# Fitting a helical minibinder to a YfcL family protein

How can a binder cover a surface that mixes nonpolar patches with acidic side chains? The nonpolar atoms favor burial, whereas the carboxylates need water or polar partners. A largely helical site on a YfcL family protein from Motilimonas posed this problem for a two-helix binder of 66 residues. All structures and binding outcomes here were computed, not measured.

Target sequence: MHDFYHAIEQVIGDILDQGDDDELFASGYLSGHLSVALAKCEEQELEAKQDFISEMSKSLQQAYHAKELAPPDQALVEQMWLRLQSAGEQ

Starting binder: SLEELEEELDELIEEFEELFRGFWREYLQVPRKERREFVREEFKVMREMSRRLLAIVREIREERRQ

A model of the two together, with the target as the first chain:
Amino acid sequence: MHDFYHAIEQVIGDILDQGDDDELFASGYLSGHLSVALAKCEEQELEAKQDFISEMSKSLQQAYHAKELAPPDQALVEQMWLRLQSAGEQ
Amino acid sequence: SLEELEEELDELIEEFEELFRGFWREYLQVPRKERREFVREEFKVMREMSRRLLAIVREIREERRQ
């Protein structure tokens, strides 16, 4: 879990330096969800990468169902989340 | 107490989520050339709140180990 999270933070750092507006938005939006998901996993003493991914999916689905984002912005967030997961697995 | 710490965590998460949502409602109004710095500032706030969340979580875990 922590190595996975750390890899994700590094990609977000690269995006903050070099990303376009869509990447900046999506990664910034995800950073808040990532922080809460990590805290919830740590509170429950969950350490598996899959537990963190599950908590993130729950957090994002709640936000999508609450219609926090217009559909194009939601698509950007989902695309970025898949990218971050892929980078964390490497 | 453990119950008090758990209530503090819940309240801090709610505060964090409200702050975070406020940032993203404002993002749409940020001039395009200022968006990178706005997101950097959001990231700094998120890291500070993450430290506060994890500090409470550590206390909860210590109390549970008694």

Each step edited the reference, meaning the best binder so far, and only improvements were carried forward.

## Step 1: L9K

L9, in the binder's first helix, packed against target E43. The predicted binding call for L9K was a loss. Lysine formed a salt bridge with E43, but packing against target K40, E68 and L16 disappeared elsewhere, perhaps outweighing the new charge pair.

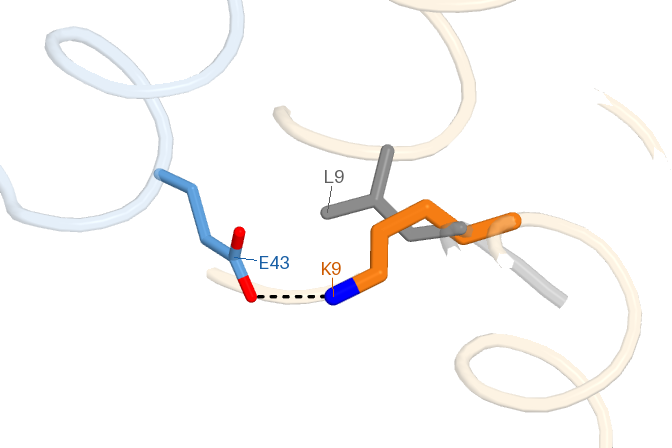
L9K is shown beside target E43, with the old side chain gray, the new one orange and the target residue blue. Dashes in these pictures mark polar contacts in a single prediction; the description keeps to bonds found in a majority of the models.

## Step 2: W24I

Isoleucine replaced first-helix W24, which lay against target F25, G28 and Y29. The computed outcome was a steep decline. No reliable pose emerged, suggesting that a short, branched side chain could not replace the broad aromatic face.

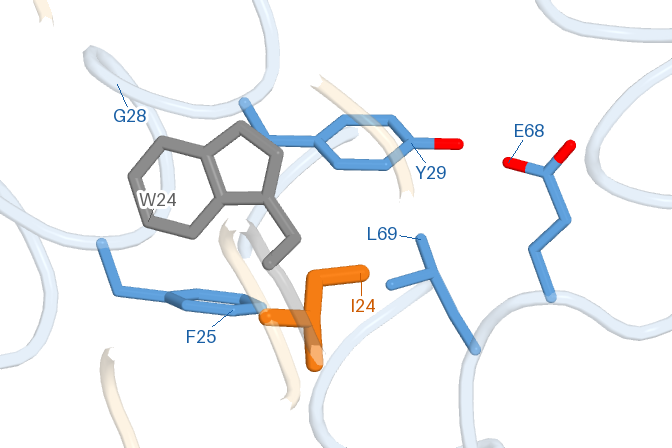
W24I is shown with target F25, G28, Y29, E68 and L69.

## Step 3: V39W/R40N

In the second helix, V39 touched target L16 and L24, while R40 contacted L16 and paired with D17. Following V39W/R40N, the binder was predicted to bind far more weakly. It could not be placed confidently, possibly through crowding by tryptophan, loss of charge, or both.

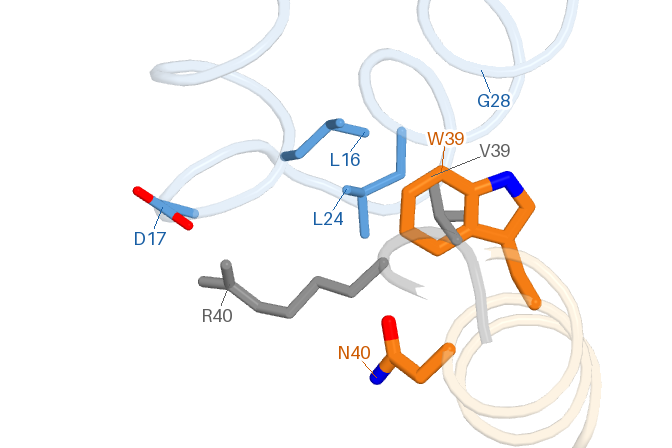
V39W/R40N is shown with target L16, D17, L24 and G28.

## Step 4: F20A/Y27F

In the first helix, F20 covered target Y29, G32 and H33, while Y27 touched F25 and hydrogen-bonded to the D21 backbone. The modelled call for F20A/Y27F was little change. A20 made only glancing contact, and F27 packed against target D21, L24 and F25 without the hydrogen bond. New packing, including that of binder F16 and F23, may have compensated.

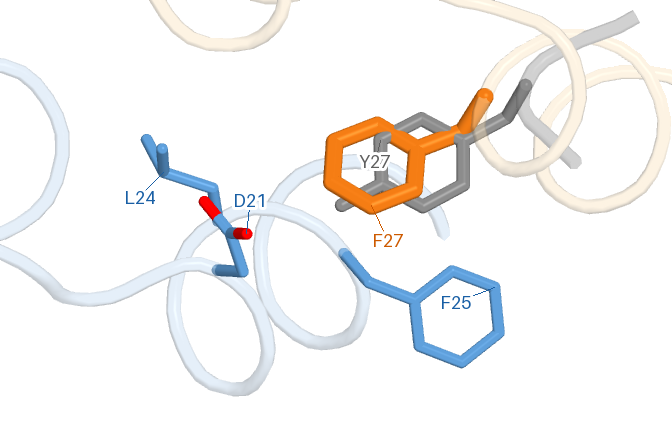
Y27F is shown with target D21, L24 and F25.

## Step 5: M46P

Second-helix M46, which rested on target G32, became proline. The predicted outcome was a large decline. No dependable pose was found. Proline lacks a backbone amide hydrogen and probably disrupted the helix.

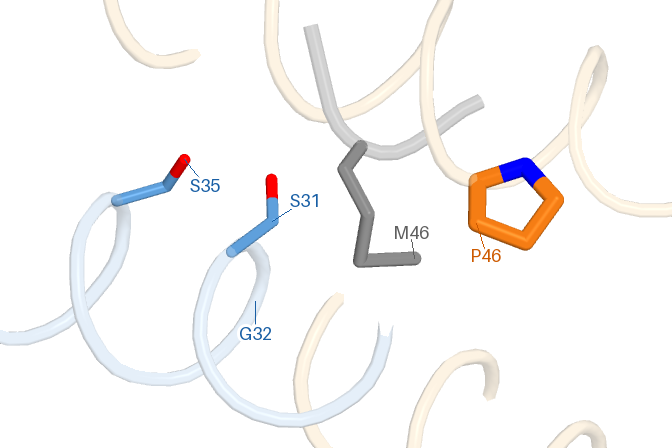
M46P is shown with target S31, G32 and S35.

## Step 6: W24Y

Tyrosine replaced the tryptophan lying over target F25, G28 and Y29. Following W24Y, the binder was expected to bind about as strongly as before. Y24 touched target F25, E68, L69 and D73, and hydrogen-bonded to D73 and the A70 backbone. The contrast with isoleucine suggested that an aromatic ring mattered here.

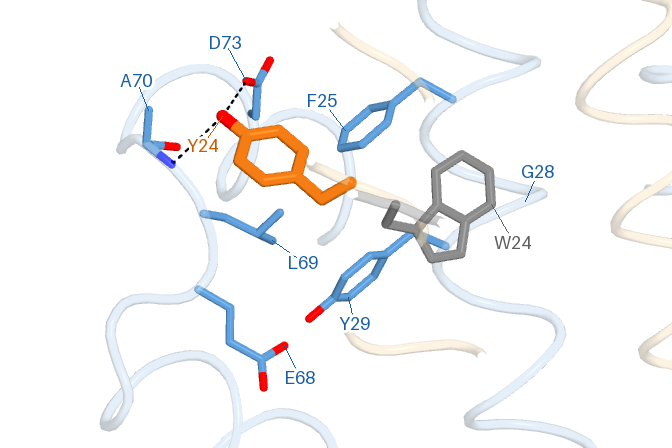
W24Y is shown with target F25, G28, Y29, E68, L69, A70 and D73.

## Step 7: R64N

Near the binder's C terminus, R64 engaged both the backbone and carboxylate of target E43. The computed call for R64N was a large loss. The pose became uncertain, perhaps because neutral asparagine offered no countercharge to this acidic patch.

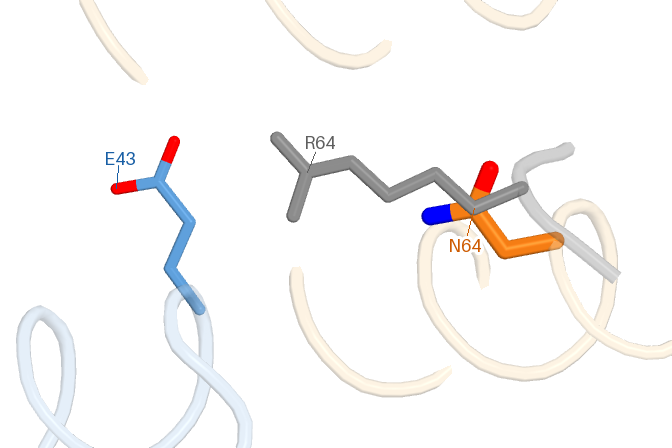
R64N is shown with target E43.

## Step 8: R32K/L53K

Lysines replaced second-helix R32, which paired with target D21, and L53, which packed against target A39. The predicted outcome was a sharp decline. No convincing complex emerged. Burying a charge against alanine was a plausible cause, although neither edit was tested alone.

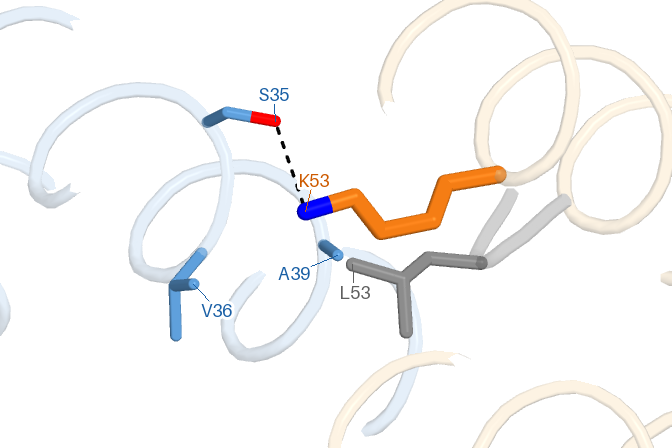
L53K is shown with target S35, V36 and A39.

## Step 9: M46V

Valine replaced the methionine resting on target G32. Following M46V, the binder was predicted to bind far more strongly, and it became the reference. V46 packed against target S31, while binder F20 lost contact with target H33. A compact side chain may have suited the close approach to this helix without proline's backbone penalty, though the contacts hardly explained so large a gain.

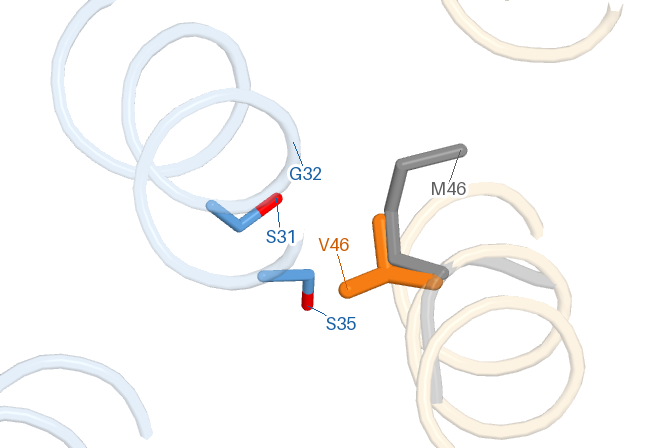
M46V is shown with target S31, G32 and S35.

## Step 10: L28K/L53M

First-helix L28 had no steady partner, while L53 now touched target V36 and A39. The modelled call for L28K/L53M was a gain, and both edits entered the reference. K28 grazed target D73, and M53 extended the packing to target S35. Charge attraction, methionine's flexible nonpolar reach, or both may have helped.

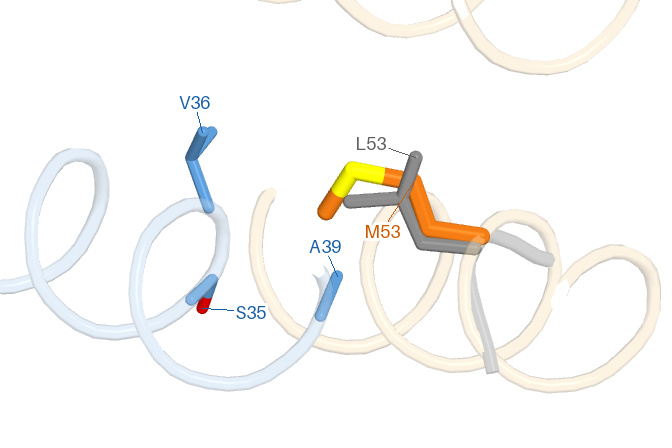
L53M is shown with target S35, V36 and A39.

## Step 11: R47Q

Second-helix R47, which made no lasting target contact, became glutamine. The computed outcome was essentially no change. Binder S50 gained a hydrogen bond to target S35, but Q47 also lacked a partner, which probably explained the tolerance.

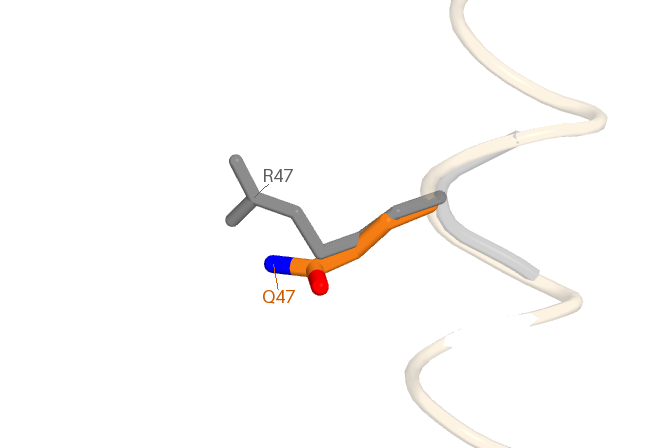
R47Q is shown with no target residue close enough to draw.

## Step 12: F16Q

First-helix F16 lay against target G32 and V36. Following F16Q, predicted binding was about as strong as before. Glutamine hydrogen-bonded to target S35 and the G32 backbone, apparently exchanging nonpolar packing for polar contacts of similar value.

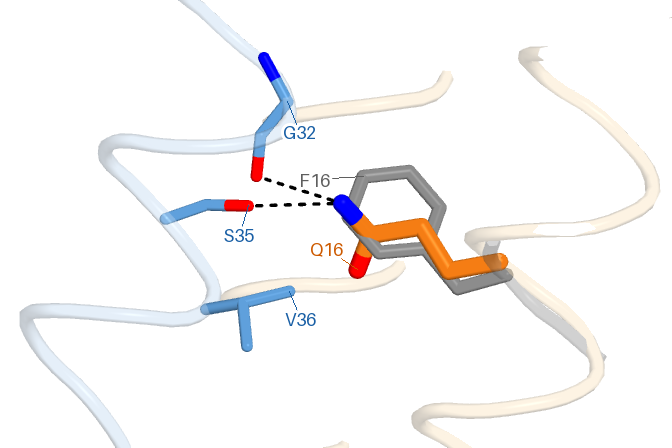
F16Q is shown with target G32, S35 and V36.

## Step 13: K28I/R36A

K28 only brushed target D73, whereas second-helix R36 hydrogen-bonded to the target backbone at I15, L16, D17 and G19 and packed against L16 and L24. The predicted call for K28I/R36A was a heavy loss. I28 had no stable contact, A36 scarcely reached the target, and binder Y27, R32 and R35 lost their polar links to target D21. Removing arginine's hydrogen bonds was the likelier cause, but its effect was not isolated.

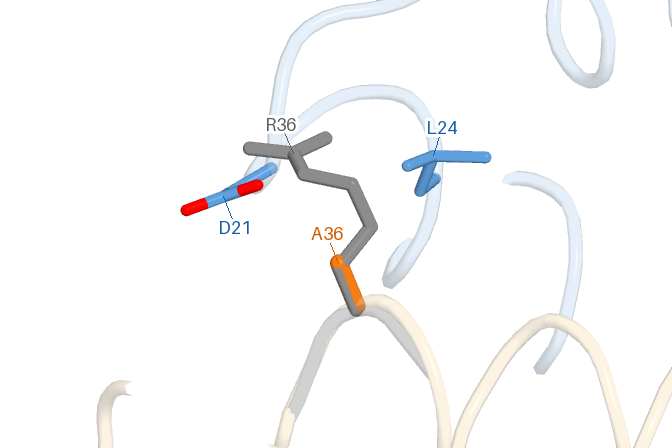
R36A is shown with target D21 and L24, with the old binder laid onto the new pose.

## Step 14: Y27N/R35N

Asparagines replaced Y27, which contacted target F25 and the D21 backbone, and second-helix R35, which formed a salt bridge with D21. The modelled outcome was a large decline. N27 made no steady contact, while N35 hydrogen-bonded to the backbone of target D21. That bond probably could not repay the combined loss of ring and charge.

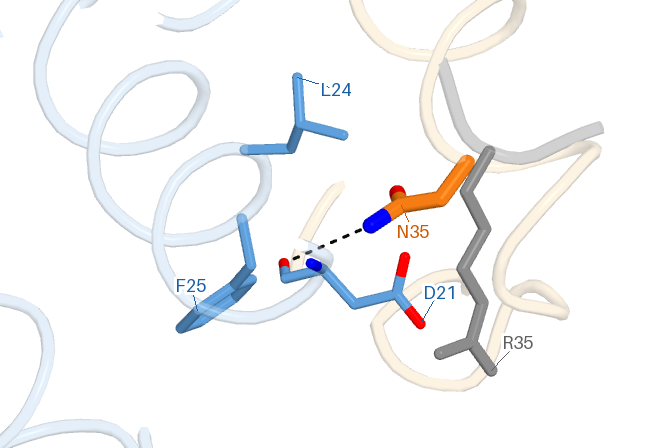
R35N is shown with target D21, L24 and F25.

## Step 15: F16A/F43M

F16 touched target G32 and V36, and second-helix F43 touched target S31. Following F16A/F43M, the binder was expected to bind more strongly, and it became the reference. A16 had no persistent contact, while M43 packed against target I12 and L16. Methionine may have fitted that nonpolar patch better, or alanine may have let the helices settle differently.

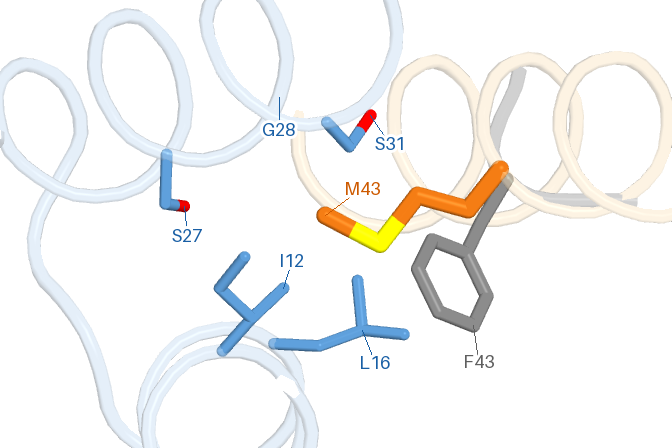
F43M is shown with target I12, L16, S27, G28 and S31.

## Step 16: R61K/R64K

Near the end of the second helix, R61 paired with target E42 and E45, and R64 with target E43. The computed call for R61K/R64K was no appreciable change. K61 still held E42, while K64 only skimmed E43 and E45. Set beside R64N, this suggested that positive charge mattered more than arginine's exact contacts.

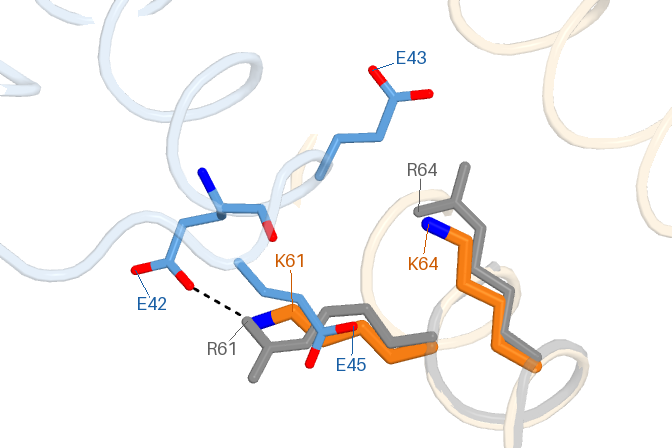
R61K/R64K is shown with target E42, E43 and E45.

## Step 17: R32K/R40Y

R32, paired with target D21, became lysine, and R40, which touched target L16 and paired with D17, became tyrosine. The predicted outcome was little change. Both salt bridges disappeared, but Y40 kept the packing against L16. These charge pairs were apparently dispensable in this reference.

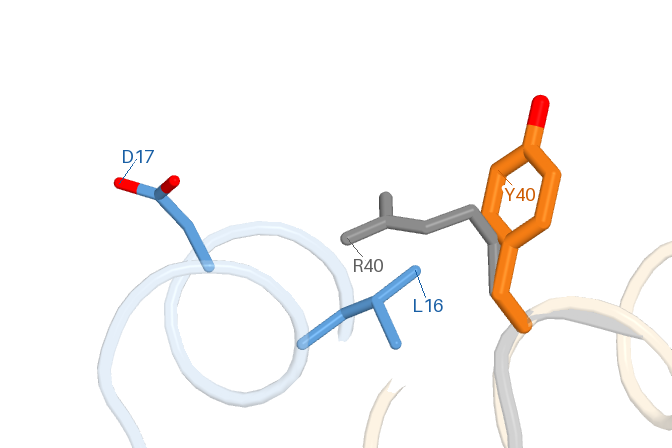
R40Y is shown with target L16 and D17.

## The final design: F16A/L28K/F43M/M46V/L53M

The reference from step 15 was the best design overall, with predicted binding far better than that of the starting binder.

Final sequence: SLEELEEELDELIEEAEELFRGFWREYKQVPRKERREFVREEMKVVREMSRRMLAIVREIREERRQ

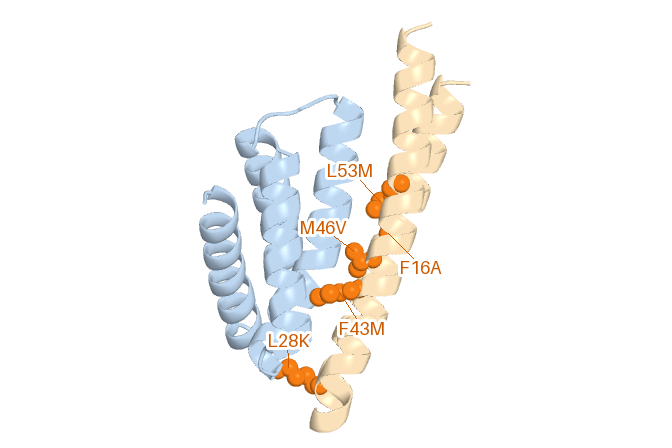
The final complex is shown with the target pale blue, the binder pale orange and side chains that differ from the start as orange spheres.

## What this target wants from a binder

At the center, the predictions favored compact or flexible nonpolar side chains. The clearest case was binder V46 against target S31 and G32. Binder M43, against target I12 and L16, and M53, against target S35, V36 and A39, also appeared suitable, although each arrived with another edit. Beside target F25, aromatic rings were favored at binder position 24 and probably at 27, whereas position 16 needed none.

Around this center, the predictions favored positive side chains: arginine at binder position 36 to hydrogen-bond to the target backbone, and arginine or lysine at 61 and 64 facing target E42, E43 and E45. In the final model, binder K28 and R35 also paired with target D73 and D21, respectively.

The predictions argued against lysine at binder position 9, isoleucine at 24, proline at 46 and asparagine at 64. Paired edits gave less certain warnings against bulk at 39, charge at 53, and short, neutral side chains at 27, 35, 36 and 40.